# Interface replacements in a minibinder against a MerR family regulator

The starting design was a 77-residue minibinder modelled with two helices lying against a MerR family transcriptional regulator from Micrococcales, whose sequence here may represent a single domain. All structures and outcomes reflect computational prediction, not laboratory measurement.

Target sequence: MEPTDDREGTMHIGAVAERTALSLRTLRHYDEIGLVSPSERSSGGFRLYTEADVERILLIRRMKPLDYSLQQMRELLEVTDAISGPGSSDAARDRLREFAQEAAERREALERKVAMADEFLARLRELTGPDGG

Starting binder sequence: SIERIKEIIRILLPIYYYLKRRIEAIIRRIEAQKAAGASGAEIEATQEEGDELDRAKYRAYKAAKEAYRLLREAEAQ

Folding the sequences together gives this model.
Amino acid sequence: MEPTDDREGTMHIGAVAERTALSLRTLRHYDEIGLVSPSERSSGGFRLYTEADVERILLIRRMKPLDYSLQQMRELLEVTDAISGPGSSDAARDRLREFAQEAAERREALERKVAMADEFLARLRELTGPDGG
Amino acid sequence: SIERIKEIIRILLPIYYYLKRRIEAIIRRIEAQKAAGASGAEIEATQEEGDELDRAKYRAYKAAKEAYRLLREAEAQ
Repeated sequence: MEPTDDREGTMHIGAVAERTALSLRTLRHYDEIGLVSPSERSSGGFRLYTEADVERILLIRRMKPLDYSLQQMRELLEVTDAISGPGSSDAARDRLREFAQEAAERREALERKVAMADEFLARLRELTGPDGG
Repeated sequence: SIERIKEIIRILLPIYYYLKRRIEAIIRRIEAQKAAGASGAEIEATQEEGDELDRAKYRAYKAAKEAYRLLREAEAQ
């Protein structure tokens, strides 16, 4: 009676959407523009994603709050593929370090925005009182 | 409580299997559309309906798996 998962190393877009907290529209869009495409298609034409495809999607999802462009997202995916593949690439590792440094700078900028938002919220609470009318 | 968990499972399982059958019907509908020469747009619309059902089925699956996990823990005490 307990349901079992009958997938064989792939999953449909619905499971991907739940695991990544992205909409079906976003995932279809990523496929349409070639950013992250499903590795397989079922006989009915449904998108089938591997765990590696999901990891690529999760990487992109982490880049969005840092205001990375589509081009930068593509480049990071290419860099990570180059590092994961056979052989060594000093250029890919150098590029990855540059991404890491830039990400740290973007994270710090985001922290400054949070601090400004907190100050604003504190001032609003002072003006409205605990009831929050 | 064990009885509350069992009641949740009794509600979730019919939902899960209903959605599974709906998806099987979607697959057959796509096969029929292809055999009839339906447009790519018509087939894609049916695939999107299937995607929505798959997401709902996955949610029901995850909820049922969690309920069974909790039941096993409660009964093992």

The binder's second helix supplied most of the interface, running past the target's helical residues Ile13, Gly14, Glu18, Leu24 and Arg28. Both binder helices also reached the target's N-terminal segment, beginning at Met1, and its loop and strand from Ser43 to Phe46. Each variant carried binder replacements made on the incumbent, the best design up to that point, and was compared with it.

## The helical face and its flanks

Our calculations indicated that Y16P, D51E and E52A together disfavored complex formation. No reliable pose emerged. Binder Tyr16 had rested on target Pro3, Asp51 had touched target Ile13 while pairing with Arg28, and Glu52 had lain against target Leu24. Proline may have disturbed the first helix, and glutamate, though still acidic, may have been too long for position 51.

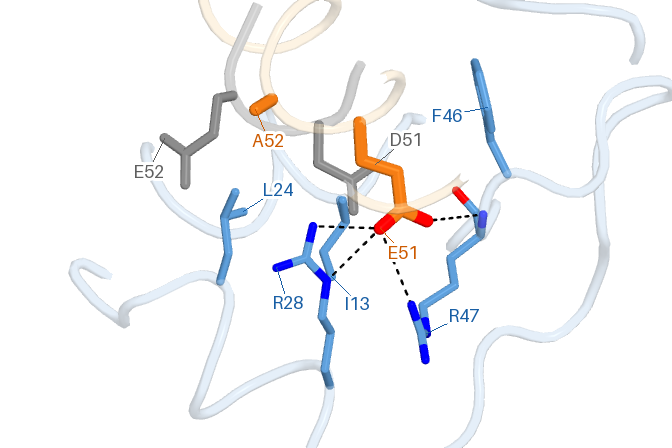
Replacements D51E and E52A near target Ile13, Leu24 and Arg28, with old side chains gray, new ones orange and target residues blue. These views use one predicted model apiece and draw its polar contacts as dashes; some don't hold up in repeat predictions, and the text doesn't count them.

A variant with E48L, G50M and R72Y was expected to fall far behind the incumbent. Its placement on the target was uncertain. The replacements removed the charges that had paired binder Glu48 with target Arg28 and binder Arg72 with target Glu2. Methionine also added bulk where binder Gly50 had only grazed target Phe46, possibly crowding it.

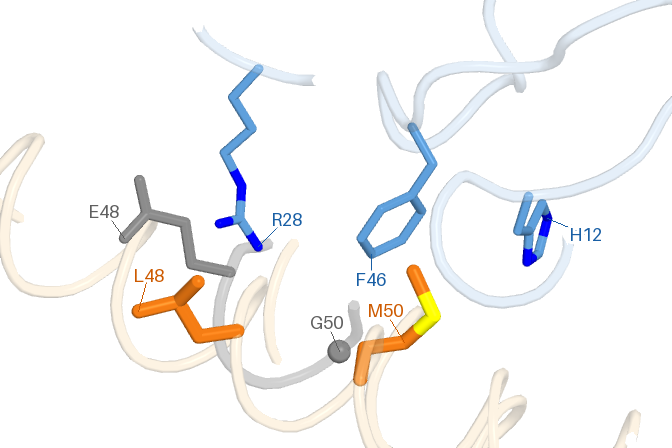
Replacements E48L and G50M with target His12, Arg28 and Phe46.

The combination of I30R, E52T and R59K pushed predicted binding downward. The model again found no dependable arrangement. Binder Ile30 had packed against target Phe46, a site that may not suit a long, charged arginine. Threonine shortened the side chain facing target Leu24, while lysine preserved the charge that had paired binder Arg59 with target Glu18.

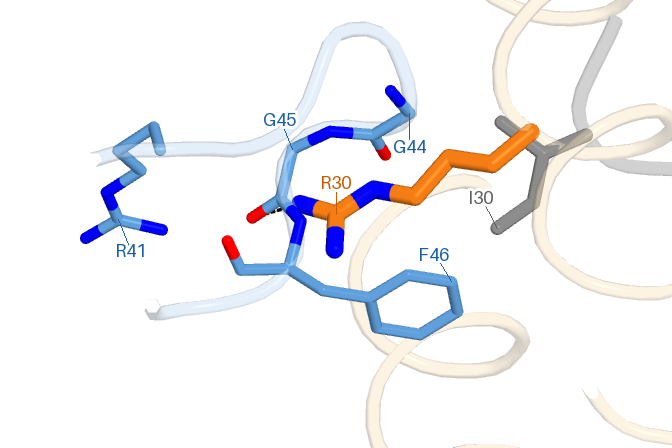
Replacement I30R beside target Arg41, Gly44, Gly45 and Phe46.

Calculations on Q47A, D51L and Y68M indicated that they strongly disfavored the complex. No pose was well supported. Binder Gln47 had hydrogen-bonded to the target's Gly44 backbone and lain against Phe46, and an alanine side chain cannot make that bond. Leucine could not inherit the salt bridge from binder Asp51 to target Arg28, and methionine removed the ring beside target Glu2.

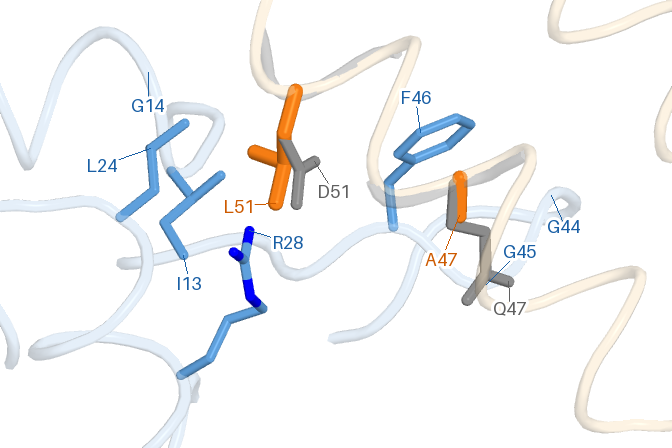
Replacements D51L and Q47A, overlaid on the earlier pose, with target Ile13, Arg28, Gly44 and Phe46.

If tested, the variant carrying Q47N, Y58F and Y61H should trail the incumbent by a wide margin. Despite their conservative chemistry, these changes left the binder without a convincing position. Asparagine may have been too short to reach the target's Gly44 backbone. Binder Tyr58 had covered target Ala15 and Glu18, and Tyr61 had covered target Pro3 through Asp5, so ring size or the hydroxyls may also have mattered.

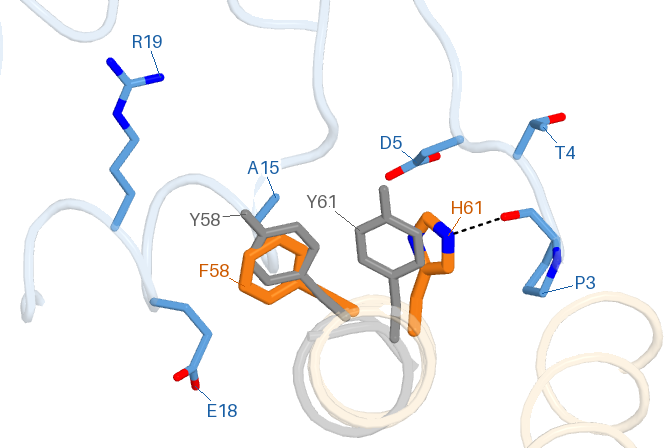
Replacements Y61H and Y58F with target Pro3, Thr4, Asp5, Ala15 and Glu18.

Together, D54S, R55L and K57Q moved predicted binding upward. Binder Ser54 kept the aspartate's hydrogen bond to the target's Gly14 backbone but lost its contacts with His12. Leu55 gave up the arginine's salt bridge to target Glu18 and its contact with Ala17, packing against Gly14, Glu18 and Leu24. Position 57 made no steady contact before or after. Binder Tyr58 gained target Arg19, and Glu48 lost its salt bridge to target Arg28. A small polar residue beside a nonpolar one may have fitted better around target Gly14, although no replacement was isolated. All three were carried forward in the new incumbent.

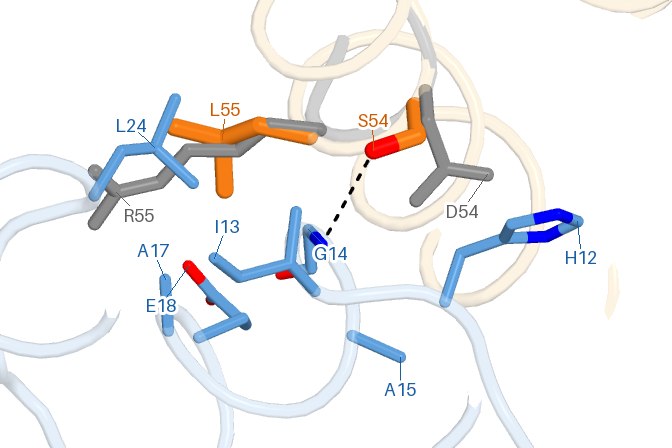
Replacements R55L and D54S with target His12, Gly14, Glu18 and Leu24.

## The Gly44 loop, Glu18 and the N-terminal segment

The modelling indicated that K20N, Q47Y and Y68R disfavored association. Binder Tyr47 retained the bond to target Gly44 and added packing on Gly45, but Arg68 lost the tyrosine's contact with target Glu2 despite its complementary charge. Position 20 had no steady partner in either model. The binder's Glu48 regained its salt bridge, yet its first helix lost contacts with target Met1, Pro3 and Ser43, which may have outweighed the gains.

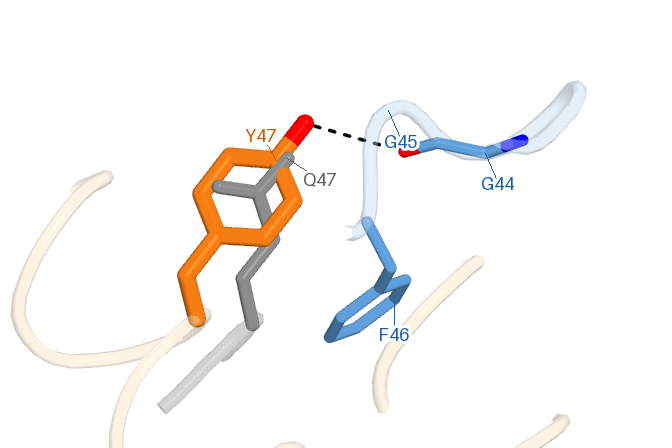
Replacement Q47Y against target Gly44, Gly45 and Phe46.

With Q47L, D51Q and K65D, the binder was predicted to finish well behind the incumbent. It could not be placed with confidence. Leucine lacked the amide that had bonded to target Gly44, and glutamine lacked the charge that had paired with target Arg28. Binder Lys65 had engaged target Glu2 and the Pro3 backbone, where an aspartate would probably meet repulsion.

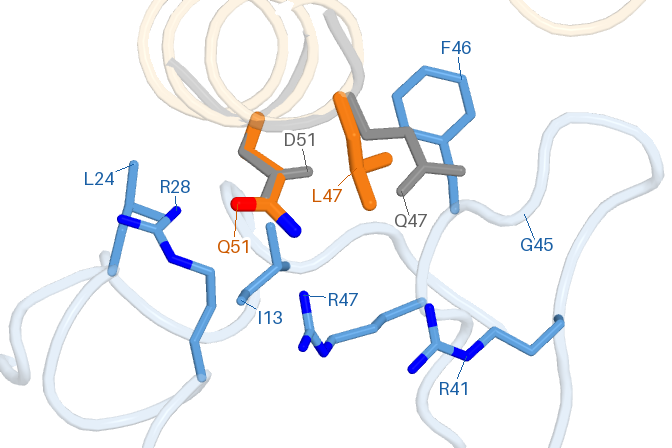
Replacements D51Q and Q47L, overlaid on the earlier pose, with target Ile13, Arg28, Gly45 and Phe46.

The set E48K, L55K and R59Y drove modelled binding sharply down. Binder Lys48 still touched target Arg28, now bringing like charges together. Lys55 kept target Gly14 but lost Glu18 and Leu24, and Tyr59 exchanged a salt bridge with target Glu18 for a hydrogen bond. Binder Glu31 and Ser54 gained contacts, but bonds to the target's Ser43 and Gly44 backbones disappeared. Poorer charge matching was a plausible cause.

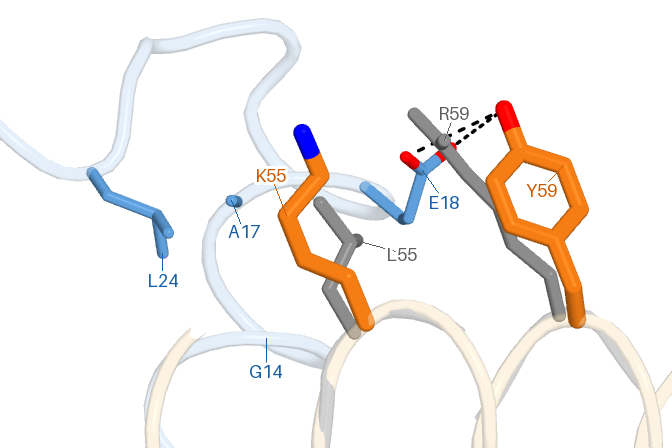
Replacements L55K and R59Y with target Gly14, Ala17, Glu18 and Leu24.

Our calculations showed E48Q, Y58I and Y68V to be strongly unfavorable for complex formation. Binder Gln48 stayed against target Arg28, but the pose shifted. Ile58 touched target Pro3 in place of Ala15, Glu18 and Arg19, Val68 lost target Glu2, and the first helix released target Met1 and Pro3. The broad tyrosine rings may have helped hold the binder in register.

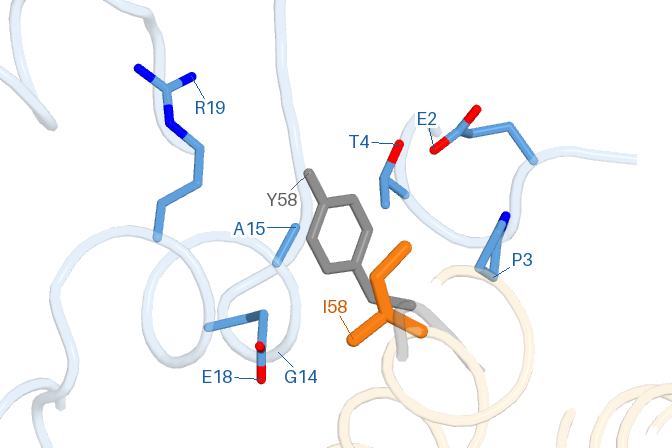
Replacement Y58I with target Pro3, Ala15, Glu18 and Arg19.

In a test, L13V, E52Q and K62P would be expected to leave the binder far behind the incumbent. No trustworthy pose remained. Binder Leu13 had contacted target Pro3, Glu52 had contacted target Leu24, and Lys62 had paired with target Glu18. Besides removing that charge, proline probably disrupted the helix carrying most of the interface.

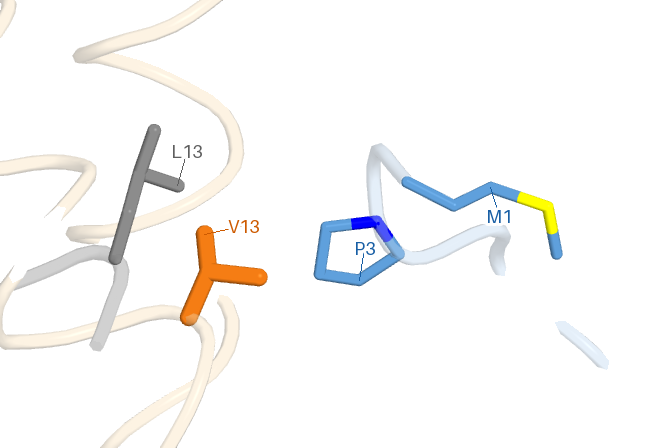
Replacement L13V beside target Met1 and Pro3.

## The Phe46 patch and the central helices

Introducing I27Q, I30T and E44K raised predicted binding. Whereas binder Ile27 had hardly reached target Phe46, Gln27 packed against it and hydrogen-bonded to target His12. Thr30 preserved the isoleucine's packing on target Gly44 and Phe46, and Lys44 removed a like-charge approach to target Glu32 while making little contact itself. Binder Glu31 engaged target Ser43 and Ser54 touched target His12, although Leu55 lost target Glu18 and Tyr61 lost target Thr4. Added hydrogen bonding and reduced repulsion could both have contributed. This variant became the incumbent.

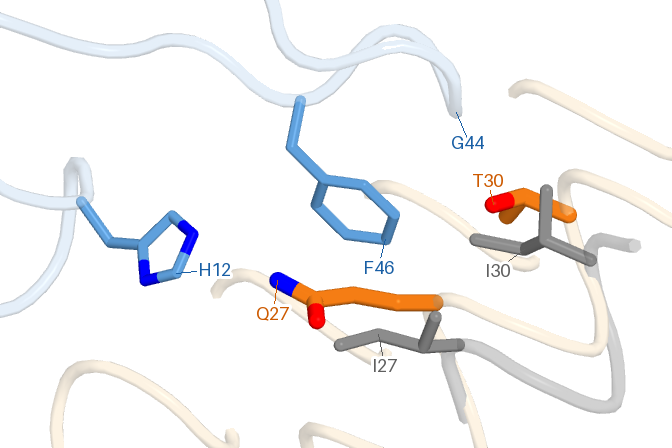
Replacements I30T and I27Q with target His12, Gly44 and Phe46.

The calculations indicated that D51S, Y61F and A64Q weighed heavily against complex formation. The pose became indeterminate. Serine removed the salt bridge to target Arg28, while the other replacements altered binder residues packed on target Pro3. Every variant that replaced binder Asp51 had lost a reliable pose, suggesting that both its charge and its length mattered, although it was never replaced alone.

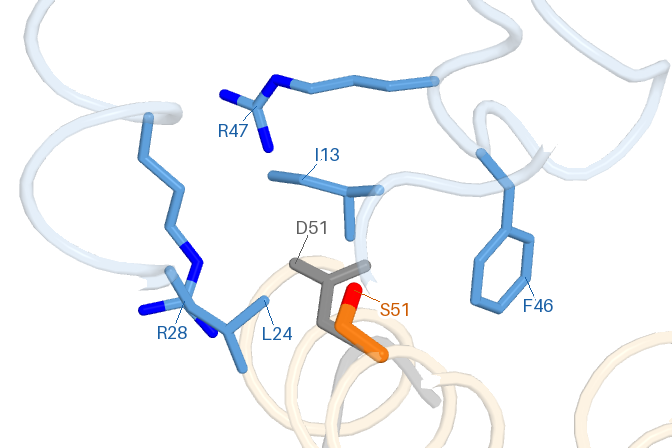
Replacement D51S, overlaid on the earlier pose, with target Ile13, Leu24 and Arg28.

If Q27Y, T30Q and Q47H were tested, they should rank far below the incumbent. Local contacts survived, with binder Gln30 adding a bond to target Gly44 and His47 adding packing on target Gly45. Binder Leu55 also regained target Glu18. However, the salt bridge from binder Lys20 to target Asp6 was lost, as was packing on target Ser43 and, from binder Ser54, on target His12. The contacts did not readily explain so large a decline.

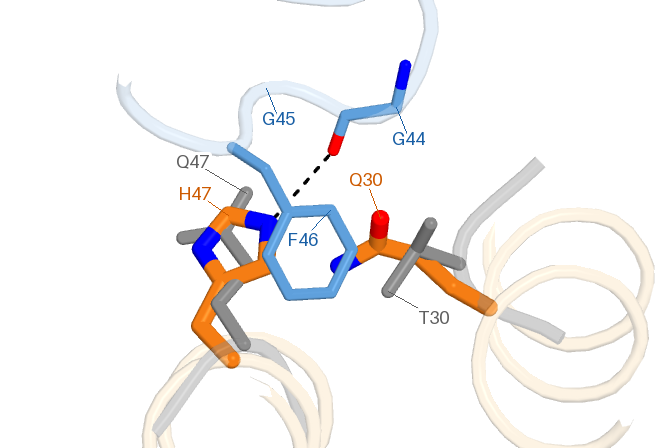
Replacements Q47H and T30Q with target Gly44, Gly45 and Phe46.

Taken together, I26H, Q27E and K62R left predicted binding essentially unchanged. Binder position 26 remained marginal to target Phe46, and Arg62 reproduced the lysine's pairing with target Glu18. Glu27 kept its packing on target Phe46 but traded the His12 hydrogen bond for bonds to Ser42 and Gly44, while binder Asp51 added packing on target Arg28. These exchanges apparently balanced, and the incumbent was retained.

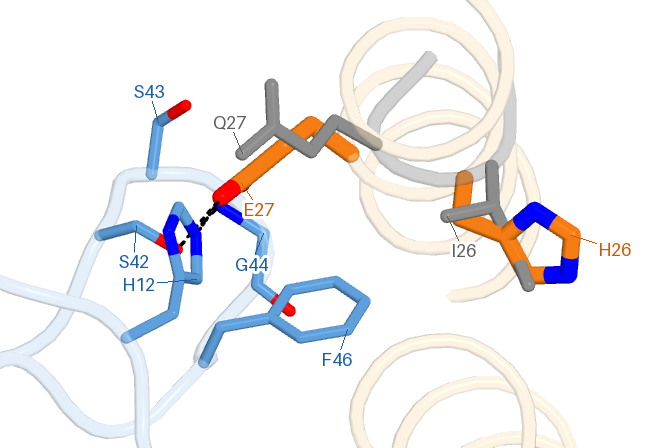
Replacements Q27E and I26H with target His12, Ser42, Gly44 and Phe46.

Our calculations indicated that L55I, Y61W and Y68N disfavored the complex. Binder Ile55 reached target Glu18 and Leu24 in addition to Gly14, and Trp61 stayed on target Pro3. Asn68, however, kept only target Glu2 and lost Pro3. Binder Tyr17 also lost its bond to target Met1, and Lys62 separated from target Glu18. These losses may have outweighed the extra packing.

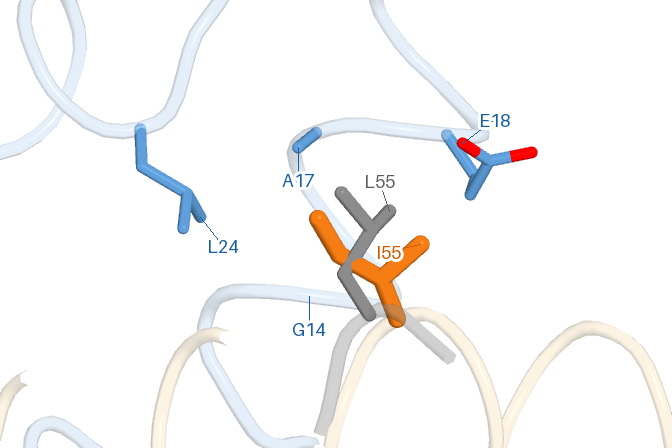
Replacement L55I with target Gly14, Ala17, Glu18 and Leu24.

## The resulting interface

The best design carried I27Q, I30T, E44K, D54S, R55L and K57Q. It was predicted to bind far better than the starting design, with a confidently modelled interface.

Final binder sequence: SIERIKEIIRILLPIYYYLKRRIEAIQRRTEAQKAAGASGAEIKATQEEGDELSLAQYRAYKAAKEAYRLLREAEAQ

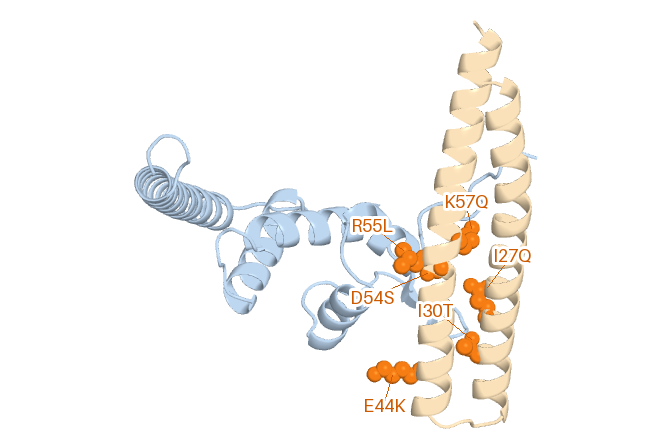
The final complex, with the target pale blue, the binder pale orange and side chains differing from the start as orange spheres.

Because replacements always came in groups, individual preferences remained inferences. On the target's helical face, the predictions favored a short acid at binder position 51 for Arg28, glutamates at 48 and 52, serine and leucine at 54 and 55 over Gly14, tyrosine at 58, and basic residues at 59 and 62 for Glu18. Around target Phe46, they favored binder Gln47, Thr30 and a polar glutamine or glutamate at 27. Along the target's N-terminal segment, they favored binder Tyr61 and Tyr68 for packing, with Lys65 and Arg72 opposite Glu2. They argued against proline within the helices, like charges facing target Glu2, Arg28 or Glu32, and bulkier residues near Phe46, even when these added contacts.